# Designing a minibinder for a PadR family regulator

The target is a PadR family transcriptional regulator from the Asgard group: MSEESKIAIENATKKNLRELNEIFGDGEAHKQYPKAIHRLVEKITKANLWLYILRLLQEKPHYGYEIKNKIKDKFGFSPAIVSGYVILYKMKKDNLVTVKWEPNDEKNQNSGKPNRKYYYITDLGNQTMELARSYLAALMTEIFDKV

The starting design is a 94-residue minibinder: SEEDYAQVGDYIDAYRRIRNQVFQELSIKRGSRGTVAEFRAALDRLAAEYRRGPGPAHAARLSELMRELDRRFEAALAAFDDEIDDLDLDDLDD

Predicted complex (target, then binder):
């Protein structure tokens, strides 16, 4: 391993998740890193978008459009528009979230605001996050802890 | 608000891509492309009316458009629900 690679690895260990996703999520900008790390990050972010959506919903409910910008701001990567809405559908079907259209037409008939489809995390969504945490903890221990 | 129109536009694009994928997977004719154009035209008319001063039912009309779009989007996804887990849904930027 070159001295430049050792320095790059040391600098990466000092960064938070948002910074790492920005570095490794750009397939063109950081070719000094092995392709394997870029592929790993793509799988952890875009292919597991539900993790990031549920984390946002643990903080408060959100409507679909704002979720993309919130993920970019908080986690440093941009999900595709289509992927975002399809994943939200799958999460609702899997009962990880529920939907409520707001404002409620019966109580807000004269609000003057268009309806938005708000997503709420369920108890199963929270339980699924705990299961994912447990899986990832085992992964960290068994794959990355020194032998 | 401006975000509400942007959201409907994004949803129209999502619906378009899913309908195209359903057509590809199920070998269905493309005759329904007119429906996407109708949603876009309706959104453009509402946006233009908003800029000129919305009428008393403007928010309700935008809400009706969004709800109908949502119904169609979910119906399209349900039509190939078993295949959806294998679908590559990233940007698909060629």
């Amino acid at each position: 391993m070159s001295e430049e690679s050792k320095i790059a690895i040391e600098n990466a260990t000092k960064k938070n998740l948002r910074e790492l996703n920005e570095i490794f999520g750009d397939g063109e900008a950081h070719k000094q890193y092995p392709k394997a790390i870029h592929r790993l990050v793509e799988k952890i972010t875009k292919a597991n978008l539900w993790l990031y959506i549920l984390r946002l919903l643990q903080e408060k409910p959100h409507y679909g459009y704002e979720i993309k910008n919130k993920i970019k701001d908080k986690f440093g990567f941009s999900p595709a528009i289509v992927s975002g809405y399809v994943i939200l559908y799958k999460m609702k079907k899997d009962n990880l979230v529920t939907v409520k259209w707001e404002p409620n037409d019966e109580k807000n008939q004269n609000s003057g605001k268009p309806n938005r489809k708000y997503y709420y995390i369920t108890d199963l969504g929270n339980q699924t996050m705990e299961l994912a945490r447990s899986y990832l903890a085992a992964l960290m221990t068994e794959i990355f802890d020194k032998v | 608000s401006e975000e509400d129109y942007a959201q409907v536009g994004d949803y129209i694009d999502a619906y378009r891509r899913i309908r195209n994928q359903v057509f590809q997977e199920l070998s269905i004719k493309r005759g329904s492309r007119g429906t996407v154009a109708e949603f876009r035209a309706a959104l453009d008319r509402l946006a233009a009316e908003y800029r000129r001063g919305p009428g008393p039912a403007h928010a309700a009309r935008l809400s009706e458009l969004m709800r109908e779009l949502d119904r169609r989007f979910e119906a399209a996804l349900a039509a190939f629900d078993d295949e959806i887990d294998d679908l590559d849904l990233d940007d698909l930027d060629d």

The site on the target includes a helical surface bearing Val82, Tyr85, Val86 and Tyr89, bordered by Lys90, Lys92 and Lys93. It extends to Tyr63 and Tyr65, the strand residues Trp101 and Lys117, and a loop running from Gly112 to Arg116. The binder meets it with helix 1, helix 3 and a C-terminal tail.

Binding effects are judged by computation from predicted structures of the complex, so neither structures nor outcomes are measured. Each variant is made from, and compared with, the current lead, which at first is the starting design.

## The aromatic surface around target Tyr85

Would swapping the current lead for A6F/Y11M/D70F improve binding?

Prediction: No, it is a lateral change, and the edits are not kept. On binder helix 1, Phe6 still rests on target Tyr65 and Met11 on target Tyr85. On helix 3, Phe70 gives up the salt bridge from Asp70 to target Lys117, but stays against that lysine and target Trp101 and also reaches Tyr85. Added packing may offset the lost charge pair.

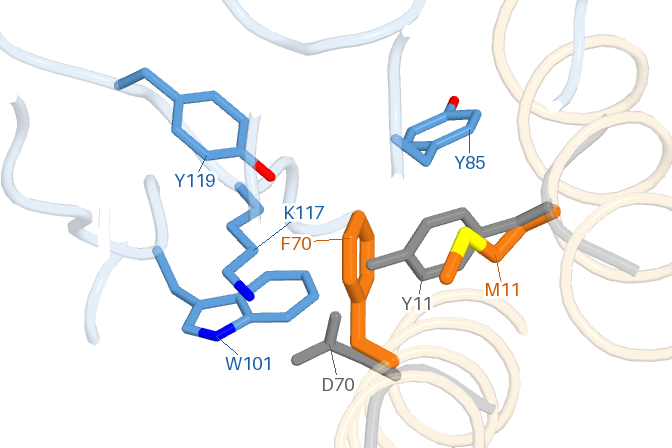
D70F and Y11M beside target Tyr85, Trp101 and Lys117, with old side chains in gray, new ones in orange and target residues in blue. The close-ups each come from a single predicted structure, whose polar contacts are dashed; the description keeps to bonds found in a majority of the models.

Does R17Q/F73I strengthen or weaken the complex?

Prediction: It weakens it. Binder Gln17 touches target Val82 as arginine does, but Ile73 loses the hold that Phe73, on helix 3, has on target Tyr85 and Val86. The shorter, branched side chain probably cannot span the gap, though helix 1 also loses contacts and neither edit is tested alone.

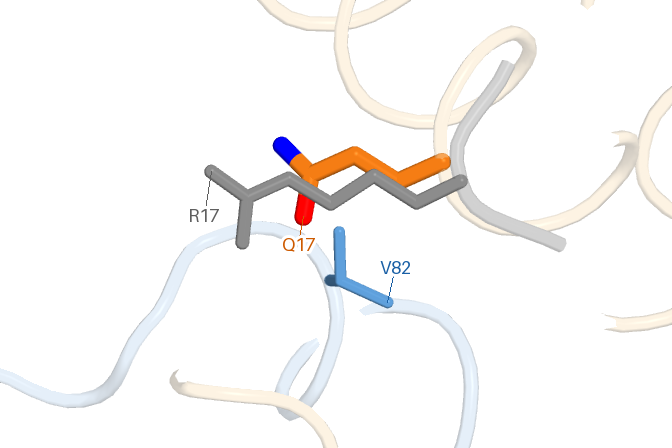
R17Q next to target Val82.

Should F73P/D85T be considered a downgrade from the current lead?

Prediction: Yes, a large one, with no reliable placement of the binder. The edits remove the Phe73 ring and the charge that pairs binder Asp85 with target Lys90. Proline also lacks the backbone hydrogen that a helix relies on, so it may distort helix 3.

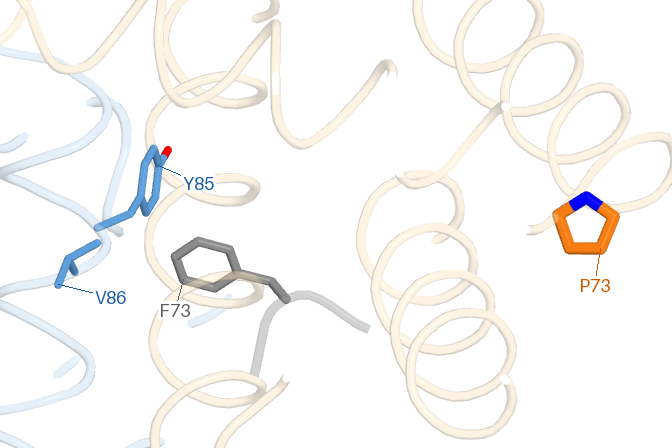
F73P near target Tyr85 and Val86, with the variant laid onto the current lead's pose.

Does binding get worse or better with D70W/F73W/D81Y?

Prediction: Much worse, most likely, and the modelled complex is uncertain. In the current lead, binder Asp70 pairs with target Lys117, while Asp81 pairs with target Lys93 and hydrogen-bonds to target Tyr89. Removing both acids while adding bulky rings along helix 3 could cost both charge matching and fit.

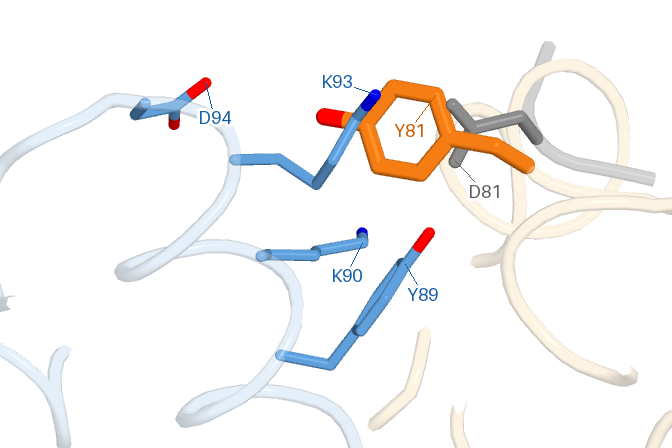
D81Y among target Tyr89, Lys90 and Lys93.

## Target Tyr65 and the loop around Asn115

Would Q7K/S63N/F73W be an improvement on the current lead?

Prediction: No, a setback. Binder Gln7 lies against target Tyr63 and Tyr65, whereas Lys7 makes no lasting contact, and binder Asp4 loses its salt bridge to target Arg116. A positive charge may be unwelcome near that arginine. On helix 3, Asn63 preserves the hydrogen bond to the backbone of target Asn115, while Trp73 keeps target Tyr85 but loses Val86, so the cause may be shared.

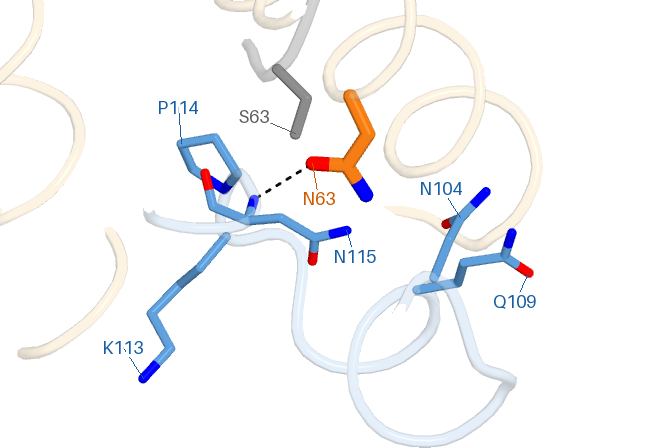
S63N beside target Lys113, Pro114 and Asn115.

Is the complex strengthened or weakened by Q7E/M66K?

Prediction: Strengthened, and this variant becomes the current lead. Binder Glu7 keeps glutamine's packing against target Tyr63 and Tyr65, and trades a hydrogen bond to the Tyr65 backbone for a salt bridge with target Arg116. On helix 3, Lys66 lies against target Trp101 as methionine does, and adds a hydrogen bond to the backbone of target Asn115. Each new side chain offers a carbon stem for packing and a charged tip for a polar partner, so either or both could explain the gain.

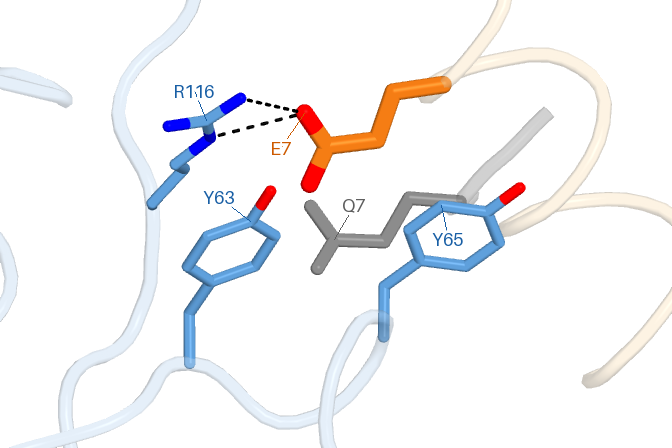
Q7E with target Tyr63, Tyr65 and Arg116, the old binder laid onto the new pose.

Is E7A/A79K a downgrade from this new lead?

Prediction: Yes, a steep one, leaving no dependable model of the complex. Alanine cannot form the salt bridge from binder Glu7 to target Arg116 and offers the neighbouring tyrosines little surface. Binder Ala79 has no stable target contact to lose, which points toward position 7, although the added lysine may also matter.

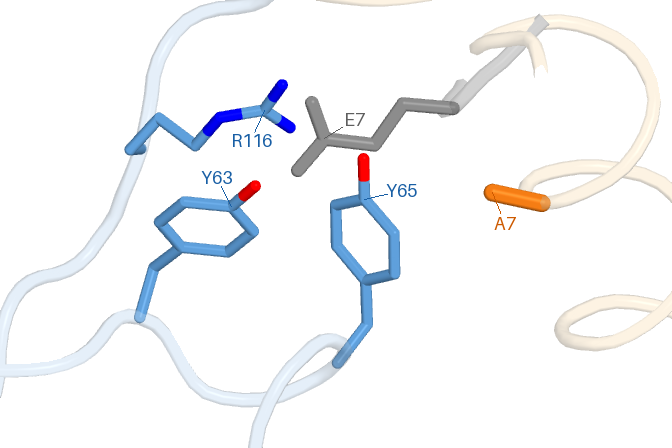
E7A facing target Tyr63, Tyr65 and Arg116.

Is binding worse or better with E7W/L77I?

Prediction: Far worse, most likely, and the binder's position is unresolved. Tryptophan puts a large neutral ring where binder Glu7 pairs with target Arg116. Binder Leu77 rests on target Tyr89, and isoleucine, which branches closer to the backbone, may suit that contact or the helix less well.

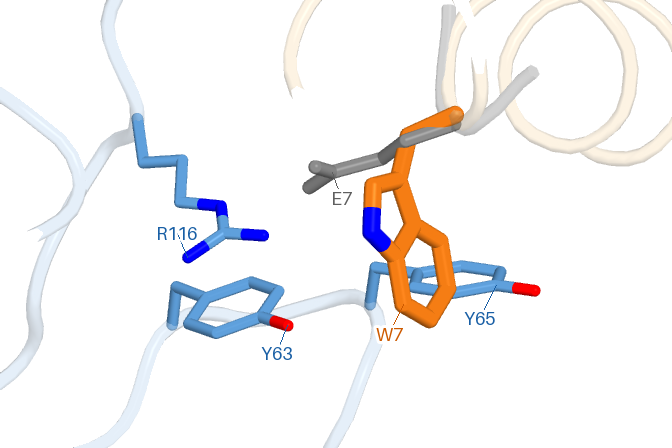
E7W near target Tyr63, Tyr65 and Arg116, with the variant overlaid on the current lead's pose.

Would replacing the current lead with Y11F/L62Y/R67E improve binding?

Prediction: No, a major setback, with no convincing docked arrangement. In the current lead, binder Tyr11 only grazes target Tyr85 and Trp101, Leu62 sits on target Pro114, and Arg67 lies against target Trp101. The edits remove a hydroxyl, add a ring and reverse a charge, but these contacts do not explain so large a drop.

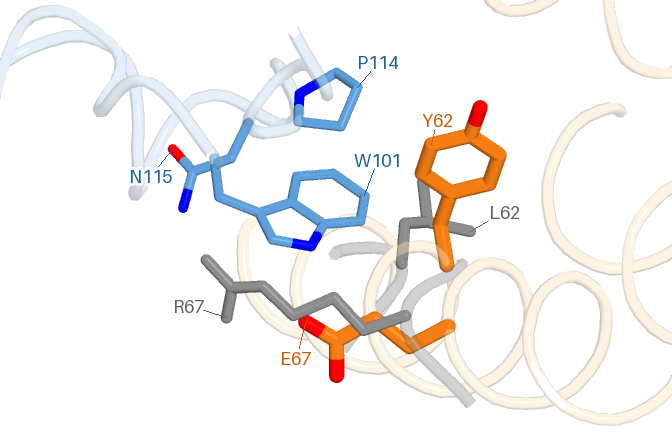
R67E and L62Y beside target Trp101, Pro114 and Asn115.

## The binder's tail and the charged rim

Does E7F/I84Q/D94F make the complex stronger or weaker?

Prediction: Much weaker, and the new contacts cannot be assigned reliably. In the current lead's tail, Asp94 pairs with target Lys68 and hydrogen-bonds to the backbone of target Ile81. A phenylalanine side chain can do neither, nor can it replace the charge of binder Glu7. Glutamine also makes binder position 84 polar where isoleucine leans on target Lys90. Any of these changes could contribute.

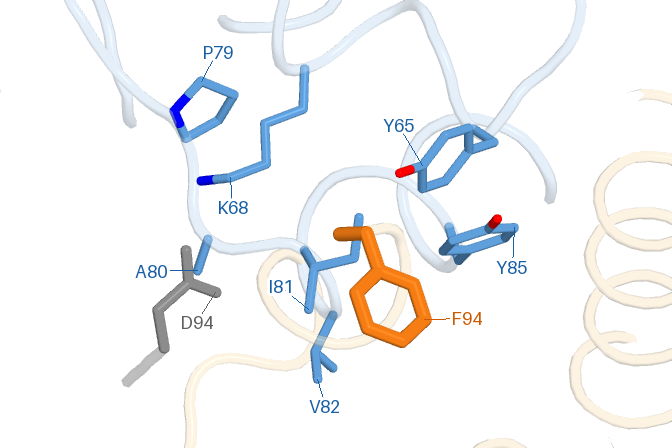
D94F near target Lys68, Ala80 and Ile81, with the variant placed on the current lead's pose.

Should D4S/E74M/L89I count as a downgrade?

Prediction: Yes, a severe one, without a trustworthy binding pose. The edits remove the acids that link binder Asp4 to target Lys113 and Arg116, and binder Glu74 to target Lys92 and Lys117. Lost charge pairing is a plausible cause, though reshaping the tail's Leu89 may also disturb its fit against target Val86 and Ile87.

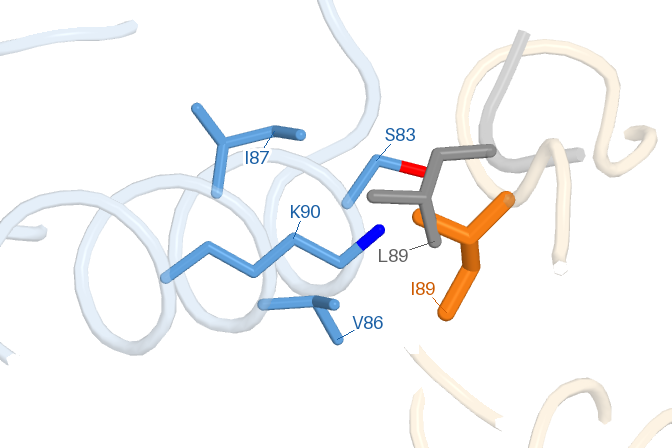
L89I beside target Ser83, Val86 and Ile87.

Does E7A/R67Q leave binding worse or better?

Prediction: Much worse, most likely, and again the binder cannot be placed with confidence. Glutamine shortens the side chain that meets target Trp101, and alanine removes the acid facing target Arg116. E7A now accompanies a large drop with two different partner edits, which strengthens the case for binder Glu7 without isolating it.

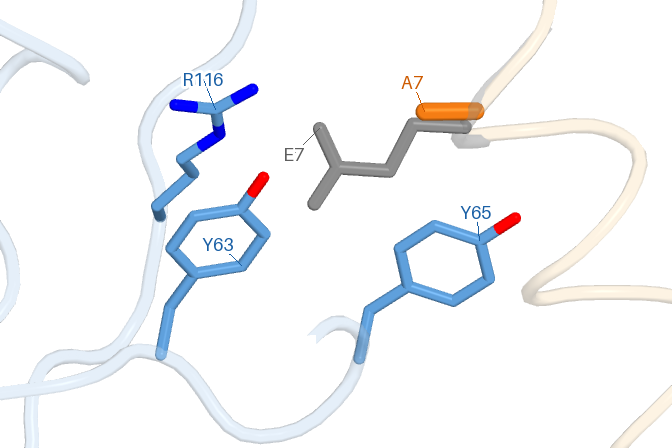
E7A by target Tyr63, Tyr65 and Arg116, with the variant superimposed on the current lead's pose.

## The contact faces of binder helices 1 and 3

Would trading the current lead for R33A/L62Y/R67E improve binding?

Prediction: Yes, an improvement, and it becomes the current lead. Binder Tyr62 takes over leucine's contact with target Pro114, which binder Ala59 now touches too. Glu67 stays against target Trp101 and adds a hydrogen bond to target Asn115. Binder position 33, in a loop, has no steady partner on the target before or after.

The same L62Y/R67E pair fares far worse alongside Y11F. Losing the Tyr11 hydroxyl may therefore be costly, or R33A may help indirectly; the contacts do not settle which.

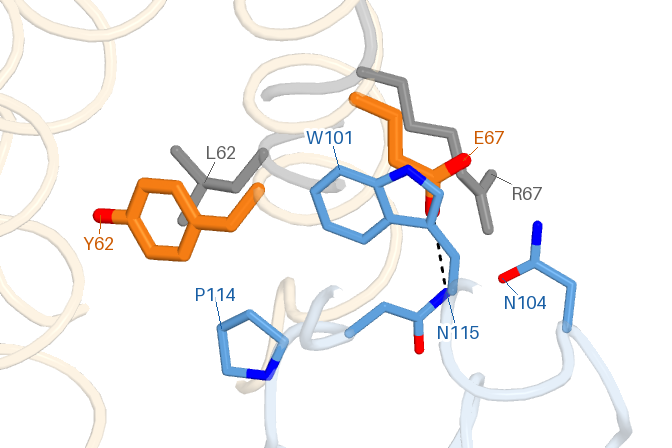
R67E and L62Y with target Trp101, Asn104, Pro114 and Asn115.

Does D10M/Q21V strengthen or weaken the complex?

Prediction: It weakens it. On binder helix 1, Met10 still lies against target Tyr65 but loses the hydrogen bond that Asp10 makes to it, and Glu7 slips off the same ring. Binder position 21 only brushes target Val82 with either side chain, so the missing hydrogen bond is the likelier cause.

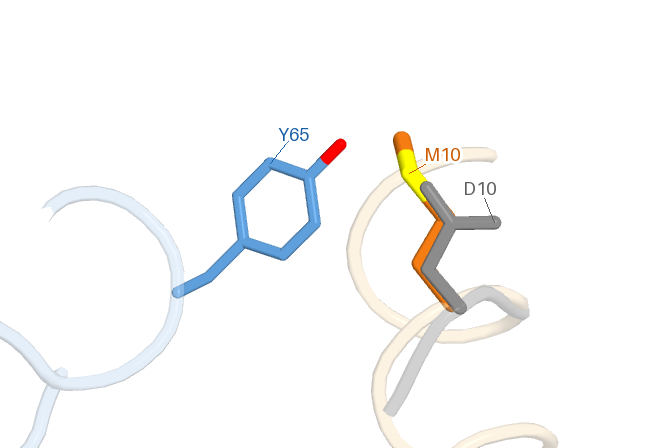
D10M next to target Tyr65.

Is E67A/F73W/I84V a step down from the current lead?

Prediction: Yes, a long step down, with no well-defined complex. Alanine cannot make the hydrogen bond from binder Glu67 to target Asn115, valine offers target Lys90 less surface than Ile84, and tryptophan enlarges the ring that meets target Tyr85. Every variant containing F73W loses ground, though always in company with other edits.

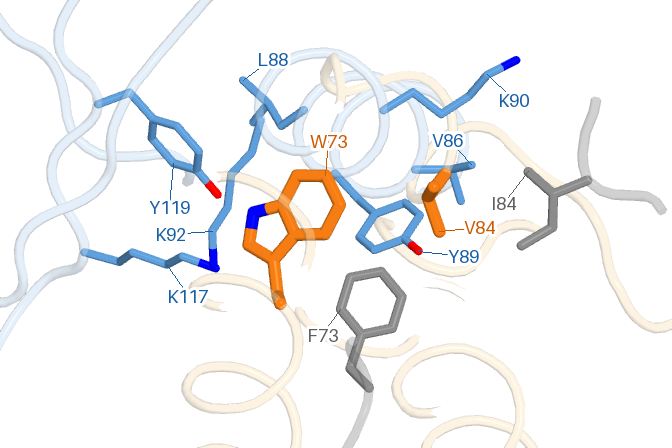
F73W and I84V near target Val86, Tyr89 and Lys90, with the variant laid onto the current lead's pose.

## The whole interface

The best design carries Q7E/R33A/L62Y/M66K/R67E and is predicted to bind far better than the start, with a confidently modelled interface.

Its sequence is: SEEDYAEVGDYIDAYRRIRNQVFQELSIKRGSAGTVAEFRAALDRLAAEYRRGPGPAHAARYSELKEELDRRFEAALAAFDDEIDDLDLDDLDD

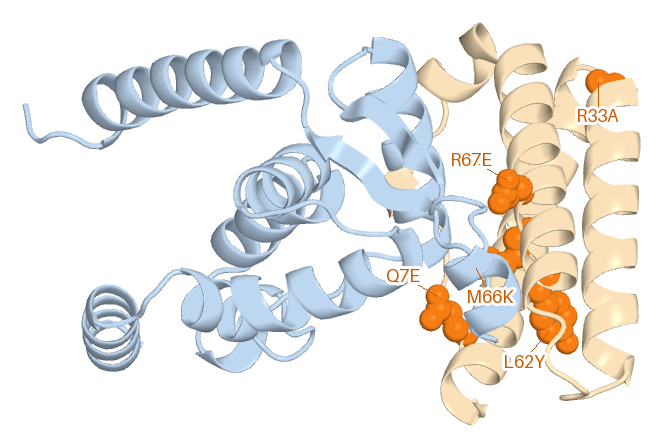
The final complex, with the target in pale blue, the binder in pale orange and side chains that differ from the start as orange spheres.

The predictions favor a binder that sets acids against this target's basic residues. The best-supported case is binder Glu7, paired with target Arg116. Along helix 3, Asp70, Glu74, Asp81 and Asp85 meet target lysines, as do Asp90 and Asp94 in the tail. Position 70 appears more flexible, since a variant with phenylalanine there holds level.

They also favor keeping the nonpolar contacts: binder Phe73 on target Tyr85, Leu77 on target Tyr89, Ile84 on target Lys90, and Leu89 on target Val86 and Ile87, with Tyr62 accommodated at target Pro114. Elsewhere, the preferred side chains both pack and hydrogen-bond, as binder Asp10 does at target Tyr65, and binder Lys66 and Glu67 do at target Trp101 and Asn115.

Because every variant combines edits, single-residue lessons remain inferences. Within that limit, the predictions argue against a positive or nonpolar residue at binder position 7, replacing Phe73, giving up the Asp10 hydrogen bond, or removing several interface acids at once.